Mutating an antibody Fv against an HPr family phosphocarrier protein

The target is an HPr family phosphocarrier protein from Enterobacteriaceae.

Target sequence: MPTQISYTQDIILPNEHGLHARPATALVKLIKTFTSEIMISNLNGSGDNVNGRSMMKVVALGVKKGHCMRFTATGEDAQQAIETIAKEIENGLGE

Starting Fv, numbered sequentially along each chain: VH: EVQLQQSGAELVKPGASVKLSCTASGFDTDVRFMHWVKQRPEQGLEWIGRILLEGGDIKYDPKFQGKATITADTSSNSAYLQLSSLTSEDTAVYYCSRTGITLYLKYWGQGTLVTVSA VL: DIQMTQSPSSLSASLGGKVTITCKASQDVHYNLAWYQHKPGKGPRLLIHYASKLQPGIPSRFSGSGSGRDYSFSISNLEPEDIATYYCLQYYYGYTFGGGTKLEIK

Nothing here comes from a binding experiment; all structures and outcomes are predictions.

Round 1. VL Y31L and N32T change neighbors in CDR-L1, where the tyrosine packs on target Y7 and the asparagine hydrogen-bonds to the backbone of target T8. The pair underperforms the starting baseline in silico. Leucine still reaches Y7, but threonine finds no steady partner and VL Y50 stops packing on T8, probably loosening the hold on this strand.

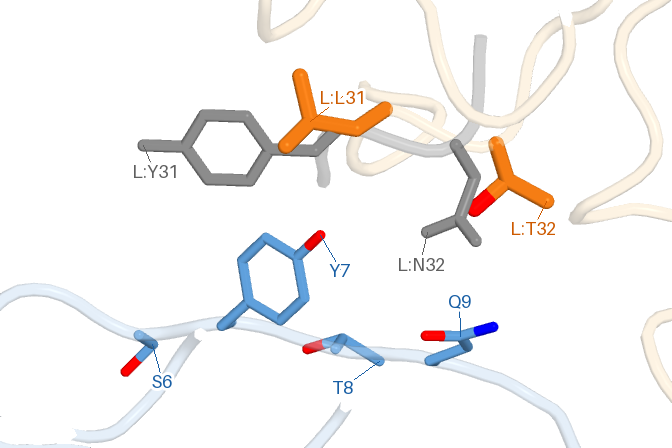
VL Y31L and N32T near target Y7 and T8, with old side chains gray, new ones orange and target residues blue. Each close-up shows one of several predicted models, with close polar atoms joined by dashes; only those that persist from model to model count as bonds in the text.

Round 2. VH I101E and L103Y alter CDR-H3. The isoleucine packs on target I11, I12, I89 and E90 and shares a backbone hydrogen bond with I12; the leucine rests on target D10, I12 and C68. Predicted affinity decreases sharply. No reliable pose emerges, though a carboxylate among isoleucines and beside E90 is a plausible liability.

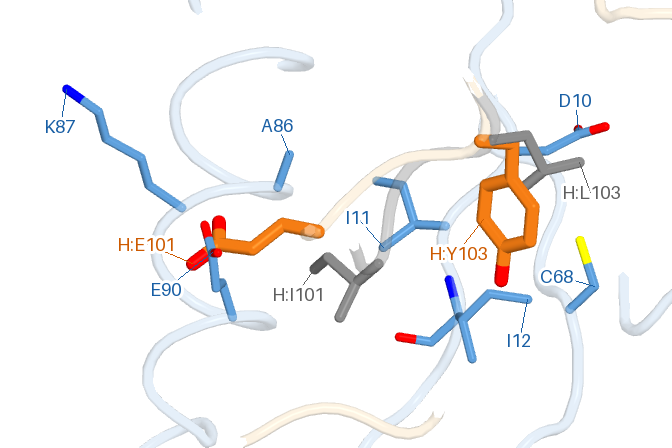
VH I101E and L103Y overlaid on the baseline pose, near target I11, I12, C68 and E90.

Round 3. VH V31I enlarges a CDR-H1 residue lying against target I12, P14, K65 and G66, while VL N32T replaces the partner of the T8 backbone. This is a far poorer predicted binder. Its placement is too uncertain for contacts to explain why.

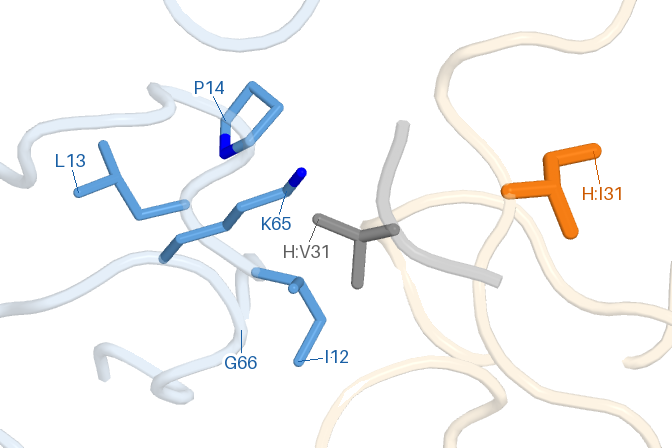
VH V31I overlaid on the baseline pose, near target I12, P14, K65 and G66.

Round 4. VH F33H swaps a CDR-H1 ring that packs on target I12. The modelled interface deteriorates. Histidine keeps that contact and hydrogen-bonds to the target G66 backbone, and polar contacts appear nearby, but VH V31 loses target K65 and G66, and VH I101 loses target I11. The polar gains apparently do not repay the lost packing.

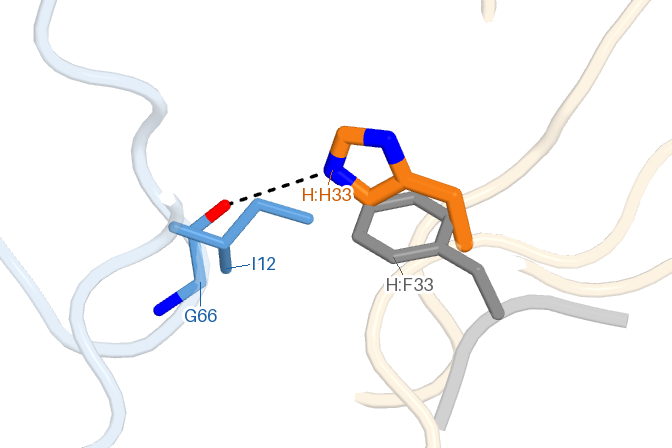
VH F33H with target I12 and G66.

Round 5. VH I101V shortens the side chain against target I11, I12, I89 and E90, and VL Y31N removes the ring on target Y7. The variant scores below the baseline. Valine keeps the backbone hydrogen bond but no longer packs on I12 or I89, and asparagine makes no lasting contact. Both sites may need more nonpolar bulk.

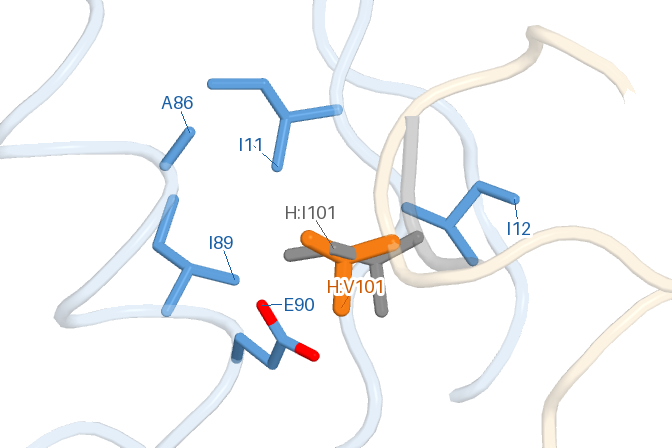
VH I101V with target I11, I12, I89 and E90.

Round 6. VH R32A trims a CDR-H1 residue with no steady target contact, and VH T102R replaces a CDR-H3 threonine resting on target Q9. Predicted affinity increases greatly, and both mutations enter the baseline. Arginine hydrogen-bonds to Q9 and forms salt bridges with E83 and E90 on the target helix, while VL K53 loses its bridge to E83. Charge pairing is the likely reason, although the alanine, which touches nothing on the target, could help indirectly.

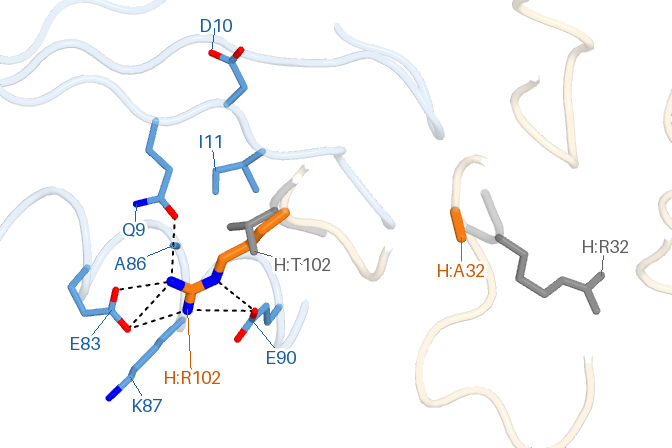
VH T102R and R32A, with target Q9, E83 and E90.

Round 7. VH G100V adds a side chain at a CDR-H3 position that only grazes target I12. The modelled interface deteriorates badly. Valine also just brushes I12, and VH F33 loses a contact with target C68. That explains little; the loop may need glycine's backbone freedom.

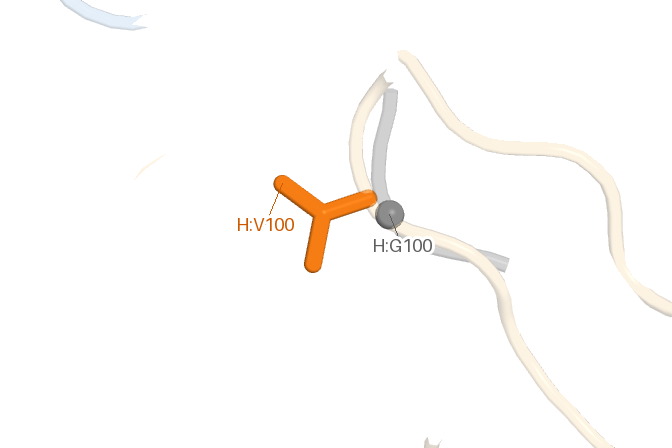
VH G100V, with no target residue near enough to draw.

Round 8. VH D57Q changes a CDR-H2 residue hydrogen-bonded to target N44. VL Y92D replaces a CDR-L3 ring that packs on target T8 and R70 and hydrogen-bonds to R70 through its own backbone. Predicted affinity is essentially unchanged, so the baseline stays. The ring's packing goes, but both positions keep their hydrogen bonds, which may matter more.

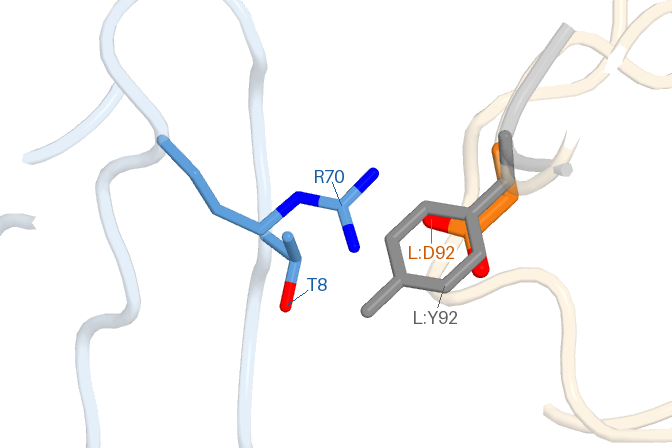
VL Y92D with target T8 and R70.

Round 9. VL Y31F removes the hydroxyl from the ring on target Y7. It outperforms the baseline in silico and is kept. Phenylalanine packs on target I5 as well as Y7, suggesting that this patch prefers a wholly nonpolar ring.

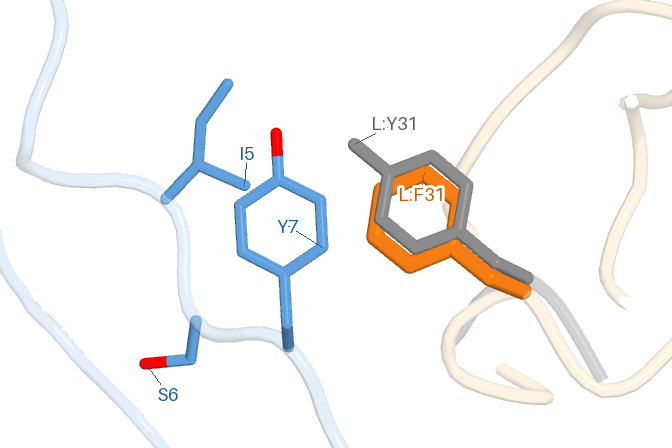
VL Y31F with target I5, S6 and Y7.

Round 10. VL H30Y enlarges a CDR-L1 residue that touches target T8. It scores level with the baseline and is not adopted. Tyrosine also reaches target S6, but this small polar residue probably offers little surface to bury.

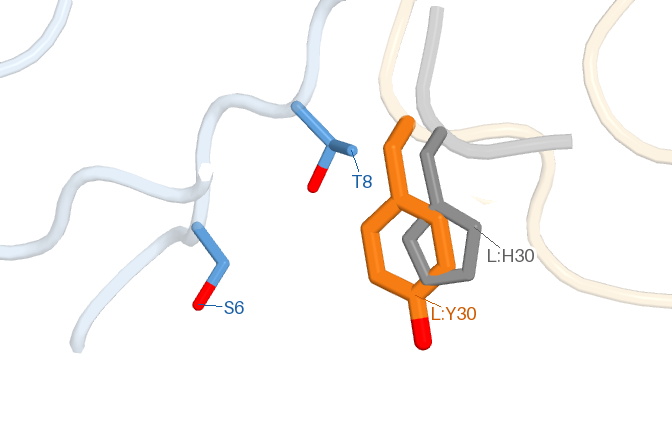
VL H30Y with target S6 and T8.

Round 11. VH L52Y changes a CDR-H2 leucine lying on target G66, and VL Y92D again replaces the ring on target T8 and R70. The modelled interface is about as good as before, and neither is kept. The new tyrosine still covers G66. Aspartate trades packing for a salt bridge with R70, while VH E54 loses one with target K65, so the effects may cancel.

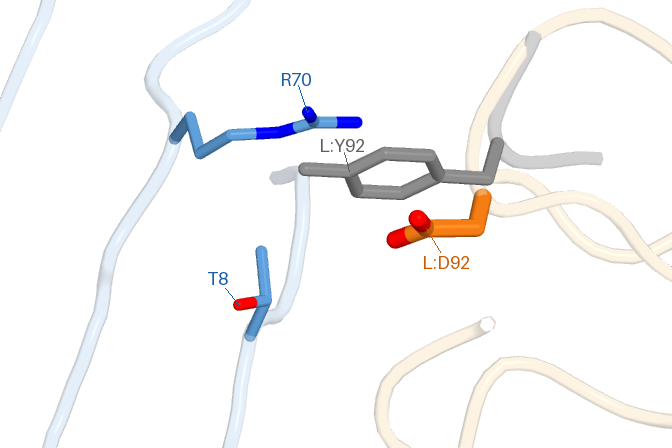
VL Y92D beside target T8 and R70.

Round 12. VL N32Y replaces the asparagine bonded to the target T8 backbone, and VL K53F a CDR-L2 lysine now only skimming target Q79 and E83. The pair scores far below the baseline. Tyrosine packs along target T8, Q9 and D10 and hydrogen-bonds to D10, and phenylalanine meets Q79. However, the bond to T8 disappears, and VL H30 and Y92 both lose T8, so the larger ring may push its neighbors away.

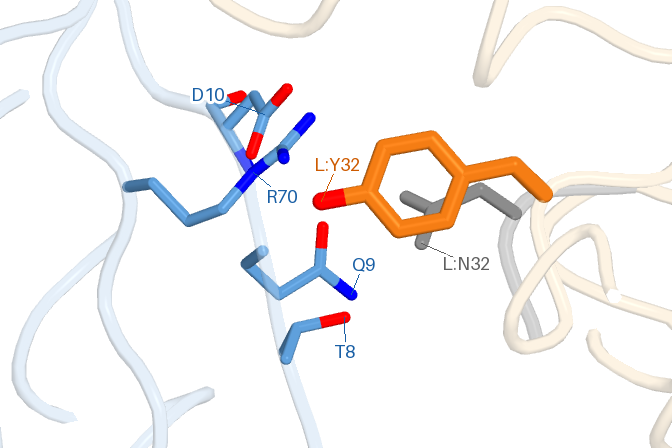
VL N32Y with target T8, Q9, D10 and R70.

Round 13. VH V31S makes the residue on target I12, P14 and K65 polar, and VH R102T reverts the arginine paired with target E83 and E90. The variant underperforms heavily in silico. Serine retains only P14, threonine returns to target Q9, and VH I101 stops packing on I12. VL K53 regains E83, which seemingly cannot offset the lost packing and arginine bridges.

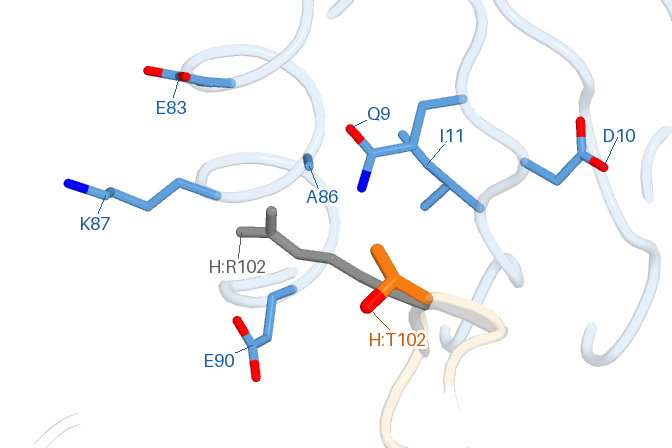
VH R102T with target Q9, E83 and E90.

Round 14. VL Y92E puts an acid in place of the ring on target T8 and R70. Predicted affinity holds steady, as does the baseline. Glutamate preserves the T8 packing and the backbone bond to R70, though it sits near the like-charged target D10. This position appears tolerant.

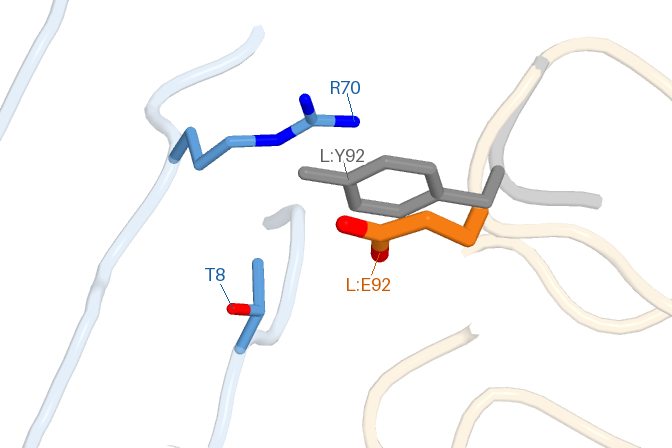
VL Y92E with target T8 and R70.

Round 15. VH E54L replaces a CDR-H2 glutamate salt-bridged to target K65, and VH I101L reshapes the side chain on target I11, I12, I89 and E90. The result is a better predicted binder and becomes the baseline. VH L54 packs on K65 without the bridge. VH L101 exchanges I89 for target P14 and keeps its backbone bond, while VL K53 pairs with target E83 again. Better nonpolar fit is plausible, but neither mutation is tested alone.

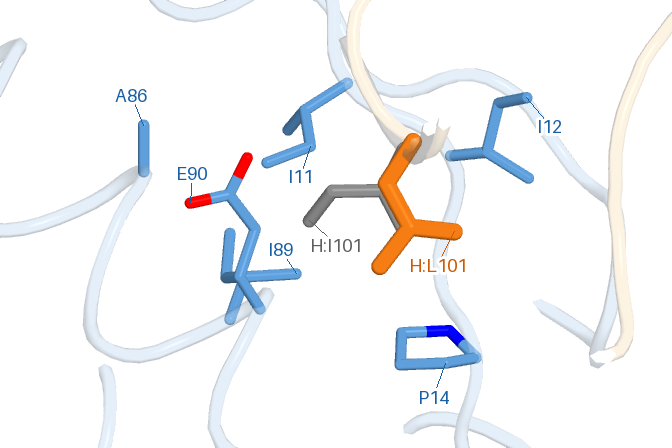
VH I101L with target I11, I12, P14, I89 and E90.

Round 16. VL Y50F removes the hydroxyl of a CDR-L2 tyrosine that packs on target T8 and hydrogen-bonds to its backbone. It ties with the baseline in silico and is not kept. Phenylalanine loses the bond but packs on target Y7 and T8, perhaps an even exchange.

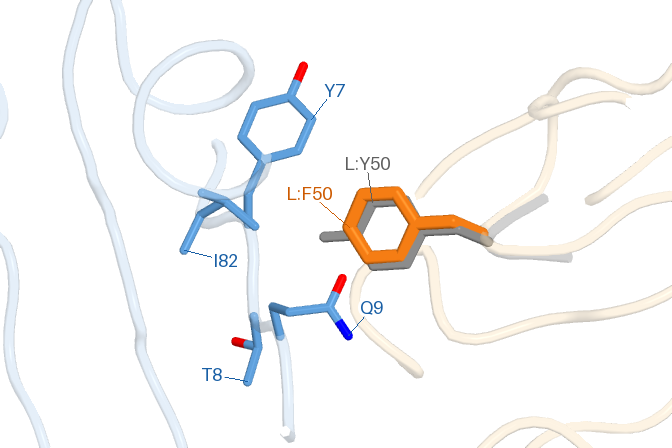
VL Y50F with target Y7, T8, Q9 and I82.

The best design comes from round 15 and carries VH R32A, E54L, I101L and T102R with VL Y31F. It is a far better predicted binder than the start, with a confidently modelled interface.

Final sequence: VH: EVQLQQSGAELVKPGASVKLSCTASGFDTDVAFMHWVKQRPEQGLEWIGRILLLGGDIKYDPKFQGKATITADTSSNSAYLQLSSLTSEDTAVYYCSRTGLRLYLKYWGQGTLVTVSA VL: DIQMTQSPSSLSASLGGKVTITCKASQDVHFNLAWYQHKPGKGPRLLIHYASKLQPGIPSRFSGSGSGRDYSFSISNLEPEDIATYYCLQYYYGYTFGGGTKLEIK

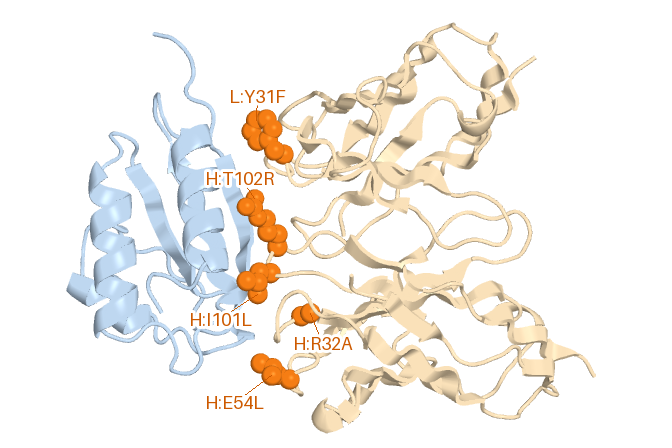
The final complex, target pale blue and Fv pale orange, with side chains that differ from the start as orange spheres.

The predictions favor nonpolar packing around target I12, from VH V31, F33, L101 and L103, anchored by the backbone hydrogen bond from VH L101. They favor arginine at VH 102 facing target E83 and E90, phenylalanine at VL 31 over target I5 and Y7, and asparagine at VL 32 for the target T8 backbone. VL 30, 50 and 92 accept the substitutions tried. They disfavor valine in place of VH G100 and histidine at VH 33. With less certainty, since these come from paired mutations, they also disfavor replacing VL N32, changing VH V31, and putting a shorter or acidic side chain at VH 101.